Editing a minibinder against a Comamonas PepSY protein

The target is Propeptide PepSY and peptidase M4, from Comamonas.

Target sequence: MRLRSSTLLLAATLSLSGWSAAPALARSAAEWLALTGAVQIGLTQAVEKAQAVVSGNAIDAELEEGKKGAAPYYAVTLVSPANEEIRLRVNASTGDAAVEKNKGRAEAKHVKRLADTRITLAQAVDAAVASLPGKPLEAQLDSDWGRTSYKVKLLRADQTVMKLRLDPVTGAVTGQEKD

Starting binder sequence: SEEEEKEAFARLGRVIKSIKDGRVPEADIRAAFEPFSPEERPYQMALFIAAIEAVMEVYEKKIASGSAFEFDRYKYDMLKRLRAASKKILRSLQ

Computed backbone of the complex, before any changes:
């Protein structure tokens, strides 16, 4: 019919299909491979190291490139017993952990997501690897389509990056897709 | 009119956000199409239903091939509810 009618159909299709107009700058598999080749400790070890510095429940852990030749690190976000969000860096070679930032009172959405969980972020990562072997790159507690899940990105041996979605109570894999 | 289309797109954006928050908001769906003229509303609603069905086909293929996960089926069920609400609205416009 009219051109704008086609535009509405396209916009609705893209929105419902999950396609984002502003996707995050995702690392390629080659970039992930280079980065993972430089690390000595894993994602779950990094979460443990962060928790030794500040007690709390982990809601996000991501492997990051260091700036200007610095070693790679894990950025770990915890919600403390005092209901504050604490971001820590964990050196991916040495395991040295330090608070980077106290982000203040935890966001209501993050507290609600944690209340939906019975397993930890680290347990979800272990369940993901048990289901689909690979090197964990990122893990986060997320909500989409009204459902709370853990999401875990894995670098596979064939150099594909896979994203798994896990039930936050049982650890069952509820979704899997190429990233 | 251009202003009618802009308002309809803004309202549609809020409907999509509600669906991504786990709700199927029939009243908001109806409201999103009110900026169009009465003659245009059925046509625009039919296009929206066609978009829903195009996305549903992706999940139908995953289900038929045996590659669907529980979350795929959950989203498919949400889309079925969205289609049903939208078809109900379309019938009321005709």
């Amino acid at each position: 019919m009219r051109l704008r009618s086609s535009t509405l159909l396209l916009a609705a299709t893209l929105s419902l299909s999950g396609w984002s107009a502003a996707p995050a700058l995702a690392r390629s598999a080659a970039e992930w491979l280079a980065l993972t080749g430089a690390v000595q400790i894993g994602l779950t070890q990094a979460v443990e190291k962060a928790q030794a510095v500040v007690s709390g429940n982990a809601i996000d852990a991501e492997l990051e490139e260091g700036k200007k030749g610095a070693a790679p690190y894990y950025a770990v976000t915890l919600v403390s017993p005092a209901n504050e969000e604490i971001r820590l860096r964990v050196n991916a070679s040495t395991g040295d952990a330090a608070v980077e930032k106290n982000k203040g009172r935890a966001e209501a959405k993050h507290v609600k997501r944690l209340a939906d969980t019975r397993i930890t972020l680290a347990q979800a990562v272990d369940a993901a690897v048990a289901s689909l072997p690979g090197k964990p790159l990122e893990a986060q507690l997320d909500s989409d389509w009204g459902r709370t899940s853990y999401k875990v990105k894995l670098l596979r041996a064939d150099q594909t990056v896979m994203k798994l979605r896990l039930d936050p109570v049982t650890g069952a894999v509820t979704g899997q897709e190429k990233d | 009119s251009e202003e009618e289309e802009k308002e309809a797109f803004a309202r549609l954006g809020r409907v999509i956000k509600s669906i991504k928050d786990g709700r199927v908001p029939e009243a908001d769906i109806r409201a999103a199409f009110e900026p169009f003229s009465p003659e245009e509303r059925p046509y625009q609603m039919a296009l929206f239903i066609a978009a829903i069905e195009a996305v549903m086909e992706v999940y139908e293929k995953k289900i038929a091939s045996g590659s669907a996960f529980e979350f795929d089926r959950y989203k498919y069920d949400m889309l079925k509810r969205l289609r049903a609400a939208s078809k109900k609205i379309l019938r009321s416009l005709q």

All structures and outcomes here are computed rather than measured, with effects on binding predicted from modelled interfaces.

What happens with aspartate in place of Glu70 and glutamate in place of Phe71, both in the binder's fourth helix?

Prediction: The design scores below the starting sequence, which remains the parent sequence. Asp70 keeps the salt bridge to target Arg147 but loses a backbone hydrogen bond to Thr174. Glu71 gives up the ring's packing against target Asp144, Trp145, Arg147, Arg165 and Thr174, and although it pairs with Arg165, it puts a negative charge near Asp144. Either edit could be responsible.

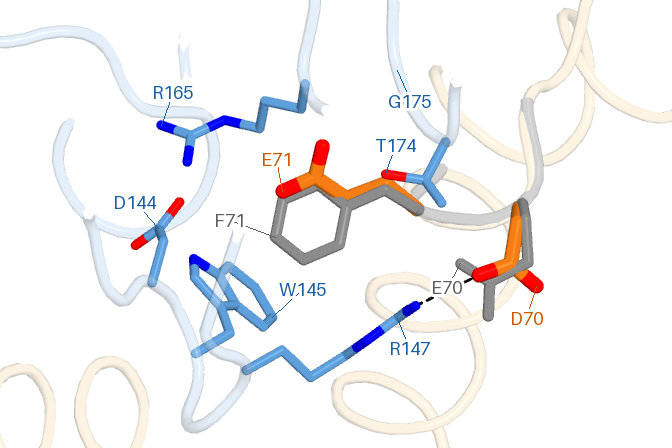
Asp70 and Glu71 replace Glu70 and Phe71 near target Asp144, Arg147, Arg165 and Thr174, with old side chains gray, new ones orange and target residues blue. The close-ups each come from a single predicted structure, whose polar contacts are dashed; a bond that most other predictions lack is treated as absent in the text.

How does the binder fare with only glutamine in place of Glu70?

Prediction: The modelled interface deteriorates. Glutamine preserves the packing and backbone hydrogen bond with target Thr174, but loses the salt bridge to Arg147. Since the side chains are similar in size, the missing charge is the likely cause.

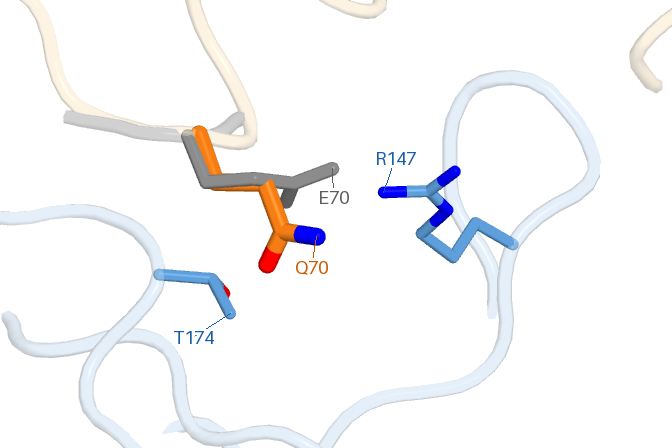
Glutamine in place of Glu70, beside target Arg147 and Thr174.

What about serine in place of Phe69, in the loop before the binder's fourth helix?

Prediction: This design scores far below the parent sequence. Phe69 lies along target Val173, Thr174, Gly175 and Gln176, whereas with serine the binder cannot be placed reliably. A small polar side chain probably cannot replace the ring's broad surface.

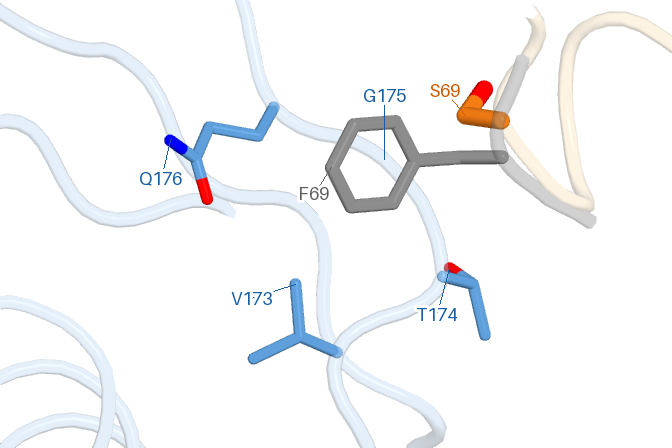
Serine in place of Phe69, with target Val173 through Gln176.

How does serine in place of the binder's Glu70 compare?

Prediction: It scores below the parent sequence. The backbone hydrogen bond to target Thr174 survives, but the packing there and the salt bridge to Arg147 disappear. Like glutamine, serine suggests that this position benefits from a negative charge.

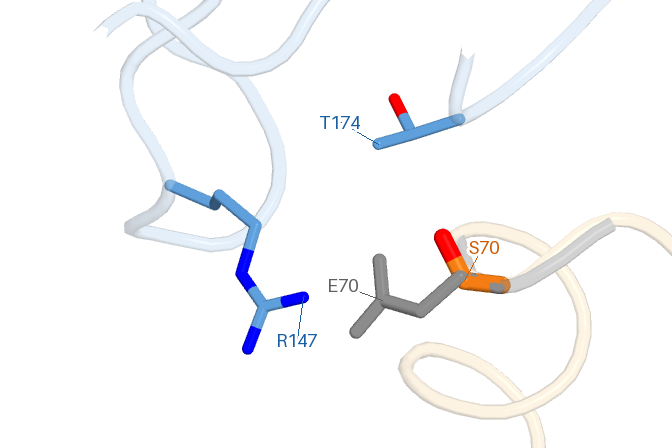
Serine in place of Glu70, near target Arg147 and Thr174.

What follows from serine in place of Pro25, in a binder loop, together with isoleucine in place of Leu47, in its third helix?

Prediction: The modelled interface improves, and both edits enter the parent sequence. Leu47 rests against target Ser5, while Ile47 also reaches the nonpolar Leu9. Binder position 25 makes no lasting contact before or after. The added packing might help, but this comparison cannot separate the edits.

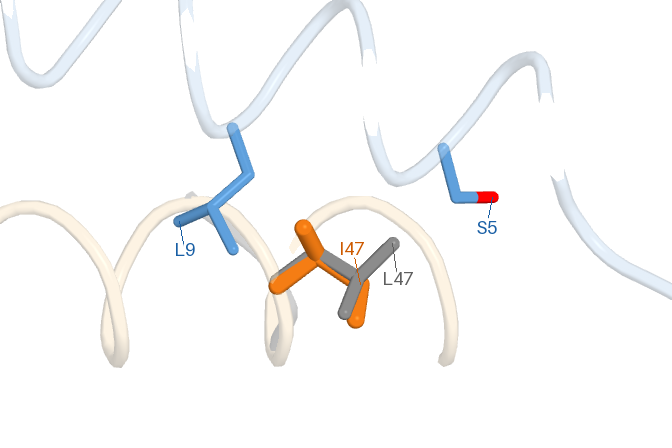
Isoleucine in place of Leu47, with target Ser5 and Leu9.

What if the binder has asparagine in place of Phe69 and, in its fourth helix, aspartate in place of Tyr74?

Prediction: The design falls far below the parent sequence, with no dependable placement on the target. Besides the Phe69 ring, it removes a tyrosine that packs against target Trp145 and Arg147 and hydrogen bonds to the Trp145 backbone. Both aromatic losses may contribute.

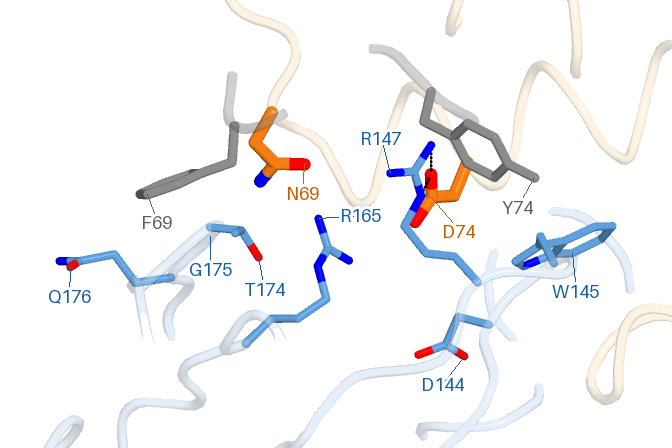
Asn69 and Asp74 replace Phe69 and Tyr74 near target Trp145, Arg147 and Thr174 through Gln176.

What does leucine in place of the binder's Ile47 do, with Ser25 retained?

Prediction: The design scores about level with the parent sequence, so Ile47 stays. Leucine lacks isoleucine's contacts with target Ser5 and Leu9, and binder Glu5 loses its salt bridge to target Arg4. These contacts therefore seem dispensable. The earlier gain may owe more to Ser25, though no contact explains how.

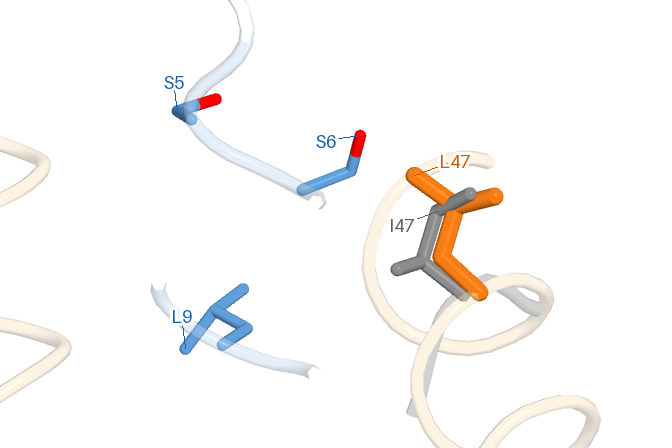
Leucine in place of Ile47, beside target Ser5, Ser6 and Leu9.

How does the interface respond to tryptophan in place of Ile19, in the loop after the binder's first helix?

Prediction: This design scores above the parent sequence, and Trp19 is carried forward. Both side chains touch target Trp145, but the binder shifts position. Its Glu2 now meets target Leu8, and its Glu5 meets target Leu3 while trading the Arg4 salt bridge for a hydrogen bond to that residue's backbone. Binder Lys20 loses backbone hydrogen bonds to target Trp145 and Gly146. The gain could come from the larger aromatic surface or from the rearrangement.

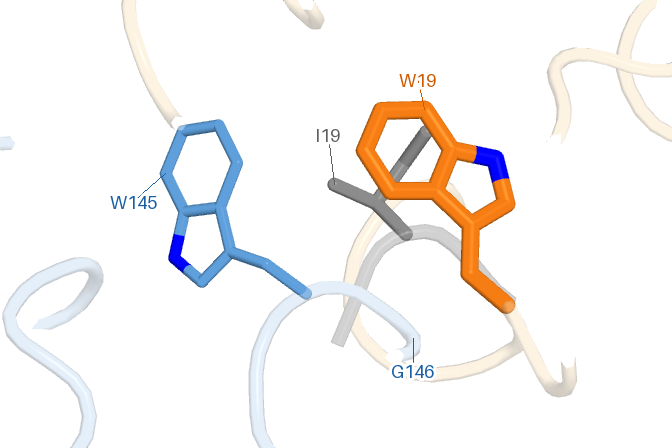
Tryptophan in place of Ile19 near target Trp145 and Gly146, with the old binder laid onto the new pose.

What happens with leucine in place of the binder's Phe69?

Prediction: The modelled interface deteriorates sharply. Leucine still touches target Thr174, Gly175 and Gln176, but the binder moves, and its Glu2 and Glu5 lose their new contacts with target Leu8, Leu3 and the Arg4 backbone. Being hydrophobic is apparently not enough here, and the ring's size or flatness probably matters.

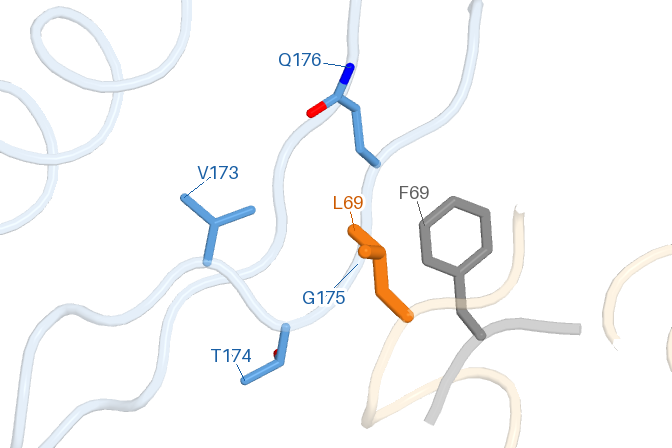
Leucine in place of Phe69, alongside target Val173 through Gln176.

What is the effect of aspartate in place of the binder's Tyr74 on its own?

Prediction: It scores far below the parent sequence. Aspartate still touches target Trp145 and gains a salt bridge to Arg147, but loses the hydrogen bond to the Trp145 backbone, and the binder shifts. The new charge pair seems a poor substitute for tyrosine's ring and far-reaching hydroxyl.

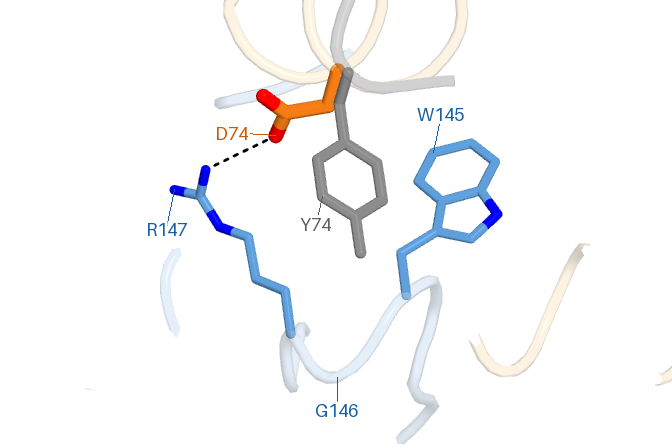
Aspartate in place of Tyr74, with target Trp145, Gly146 and Arg147.

What about lysine in place of Asp28, in the binder's second helix?

Prediction: The modelled interface improves, and Lys28 joins the parent sequence. Neither residue contacts the target consistently. Elsewhere, binder Glu2 leaves target Leu8, and binder Asp21 loses a salt bridge to target Lys112. The contacts do not explain this gain.

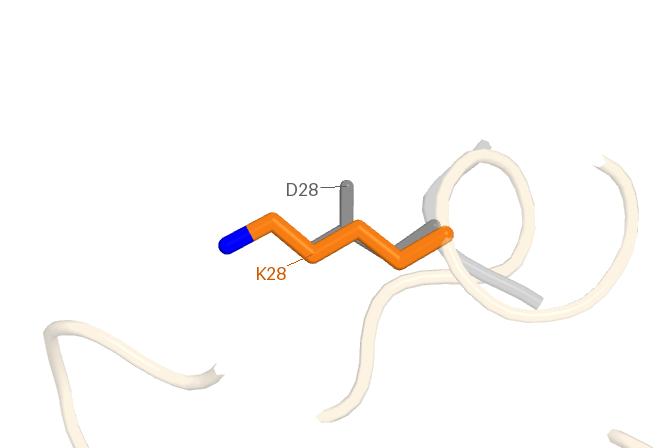
Lysine in place of Asp28, with no target residue near enough to draw.

How does the binder fare with glutamate in place of Lys6, in its first helix, and proline in place of Lys20, in the following loop?

Prediction: The pair scores below the parent sequence. Glu6 touches target Leu8 as lysine did, while Pro20 loses glancing contacts with target Lys112 and Gly146. Some packing is gained elsewhere, but binder Trp19 comes away from target Trp145. Proline may constrain the loop unfavorably, though the charge reversal could also contribute.

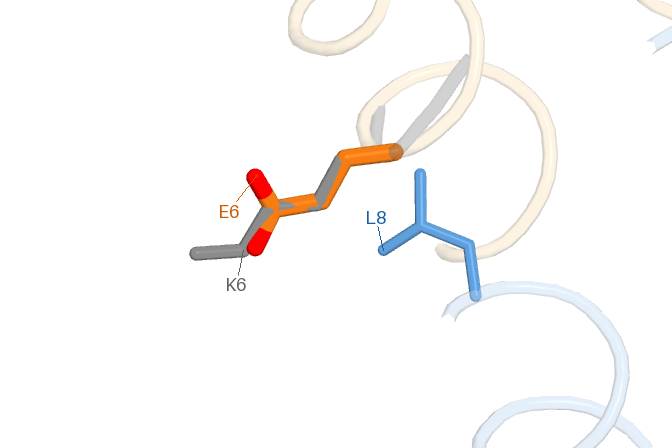
Glutamate in place of Lys6, beside target Leu8.

What follows from isoleucine in place of Phe9, in the binder's first helix, plus glutamine in place of Tyr74?

Prediction: The modelled interface deteriorates greatly. Phe9 sits among target Leu3, Leu8, Leu9 and Ala12, whereas Ile9 meets only Thr7 in a shifted complex. Gln74 still touches target Arg147 but loses the packing and hydrogen bond with Trp145. Separate parts of the interface change together, so neither edit can take all the blame.

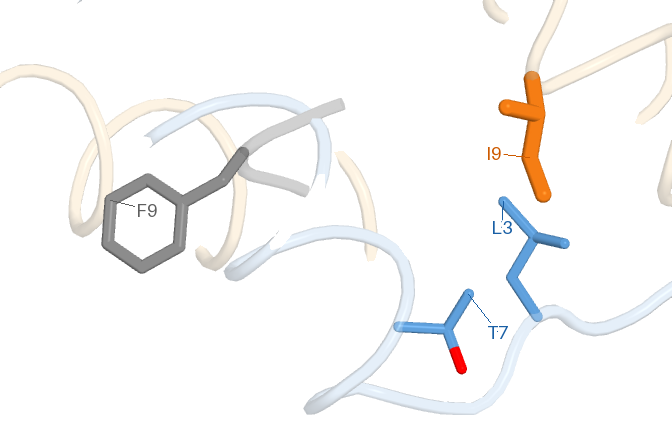
Isoleucine in place of Phe9 near target Leu3 and Thr7, with the old binder laid onto the new pose.

What if the binder's fourth helix has leucine in place of Phe71 and histidine in place of Lys75?

Prediction: This design scores far below the parent sequence. Leu71 keeps contacts with target Arg147, Arg165 and Thr174 and reaches the target's own Trp19, but leaves Asp144 and Trp145. His75 touches target Trp145, as lysine did, and adds Asp144. Losing the phenyl ring is a plausible cause, although the histidine's effect is not isolated.

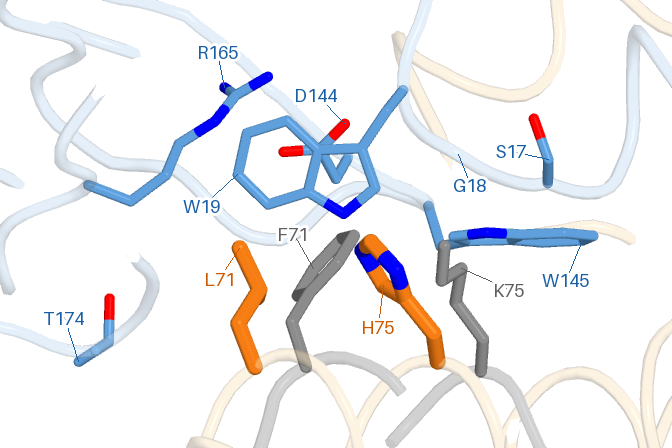
Leu71 and His75 replace Phe71 and Lys75 near target Trp19, Asp144, Trp145, Arg165 and Thr174.

What does glutamine in place of Glu57 do in the binder's third helix?

Prediction: The modelled interface deteriorates severely. Glu57 forms a salt bridge with target Arg2, while glutamine only grazes Leu8. The binder shifts, its Lys6 and Phe9 leaving target Leu8 as contacts form with target Thr7 and Ala11. The charge pair probably helps align the target's N-terminal segment.

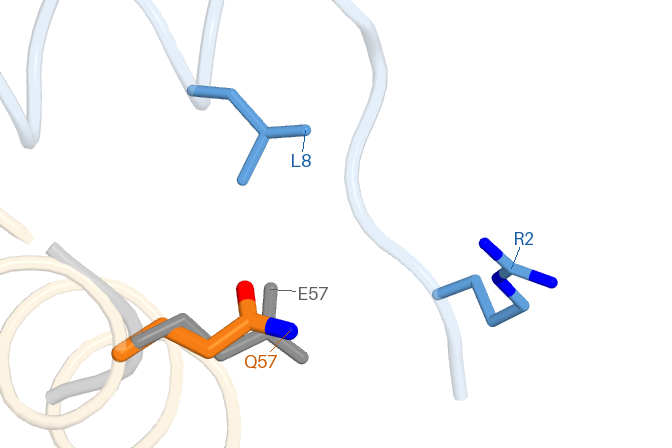
Glutamine in place of Glu57, with target Arg2 and Leu8.

How does leucine in place of the binder's Phe9 compare?

Prediction: The design scores about the same as the parent sequence, which keeps Phe9. Leucine reaches the same target residues, Leu3, Leu8, Leu9 and Ala12, with some repacking elsewhere. This nonpolar patch does not appear to require an aromatic partner.

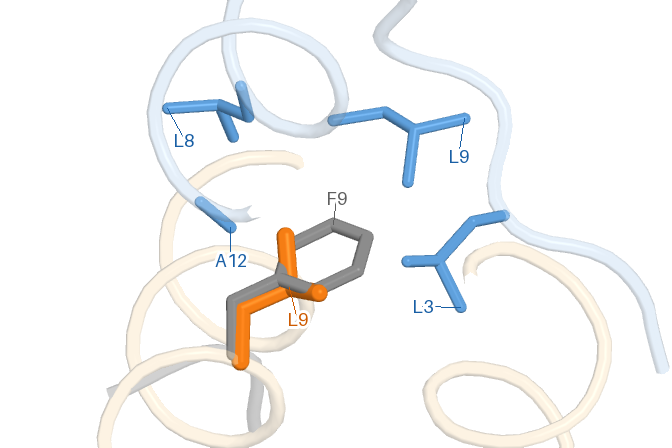
Leucine in place of Phe9, with target Leu3, Leu8, Leu9 and Ala12.

What happens with valine in place of the binder's Phe9?

Prediction: It scores below the parent sequence. Valine keeps target Leu8 and Ala12 but misses Leu3 and Leu9, and binder Glu5 loses a hydrogen bond to the backbone of target Ser5. Valine is shorter than leucine and, like isoleucine, branches next to the backbone, so both reach and shape may matter.

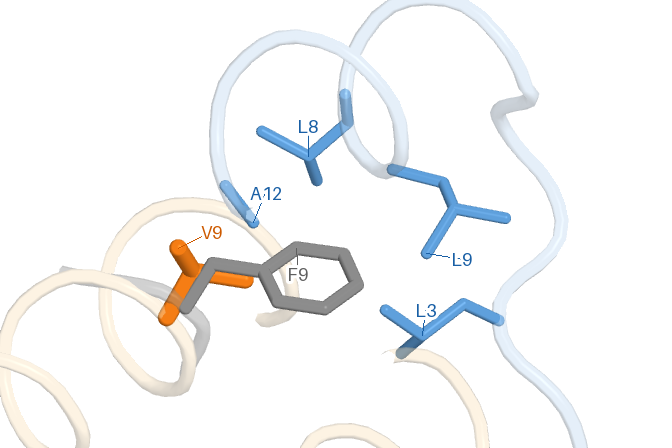
Valine in place of Phe9, with target Leu3, Leu8, Leu9 and Ala12.

The best design overall has tryptophan in place of Ile19, serine in place of Pro25, lysine in place of Asp28 and isoleucine in place of Leu47. It scores far above the starting binder, and its interface is predicted with confidence.

Final binder sequence: SEEEEKEAFARLGRVIKSWKDGRVSEAKIRAAFEPFSPEERPYQMAIFIAAIEAVMEVYEKKIASGSAFEFDRYKYDMLKRLRAASKKILRSLQ

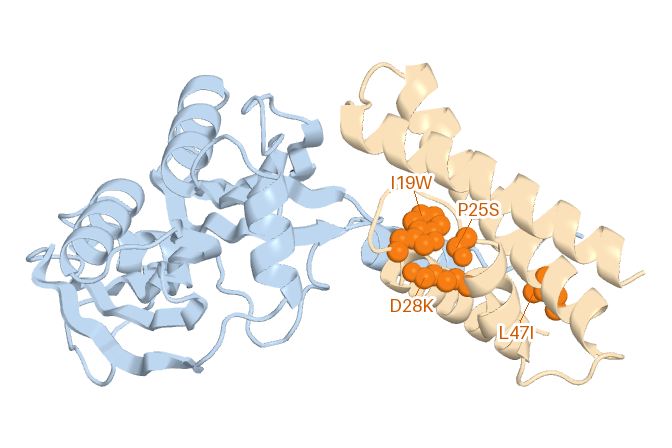
The whole final complex, with the target pale blue, the binder pale orange and side chains that differ from the start as orange spheres.

The predictions favor a binder with an aromatic cluster around the start of its fourth helix. Phe69 covers target Thr174 through Gln176, Phe71 packs among target Asp144, Trp145, Arg147, Arg165 and Thr174, and Tyr74 offers target Trp145 both a ring and a hydrogen bond. The evidence for Phe71 is less direct, since it comes only from paired edits. Tryptophan at binder position 19, also against target Trp145, is favored over isoleucine.

They also favor phenylalanine or leucine at binder position 9 against the target's leucine-rich N-terminal segment, and glutamates at binder positions 57 and 70 facing target Arg2 and Arg147, respectively. Binder position 47 accepts leucine or isoleucine, while Lys28 and possibly Ser25 help for reasons the contacts do not reveal. For predicted binding, avoid neutralizing those glutamates, shrinking position 9 to valine, or exchanging the clustered rings for smaller side chains, even when the exchange offers a new salt bridge.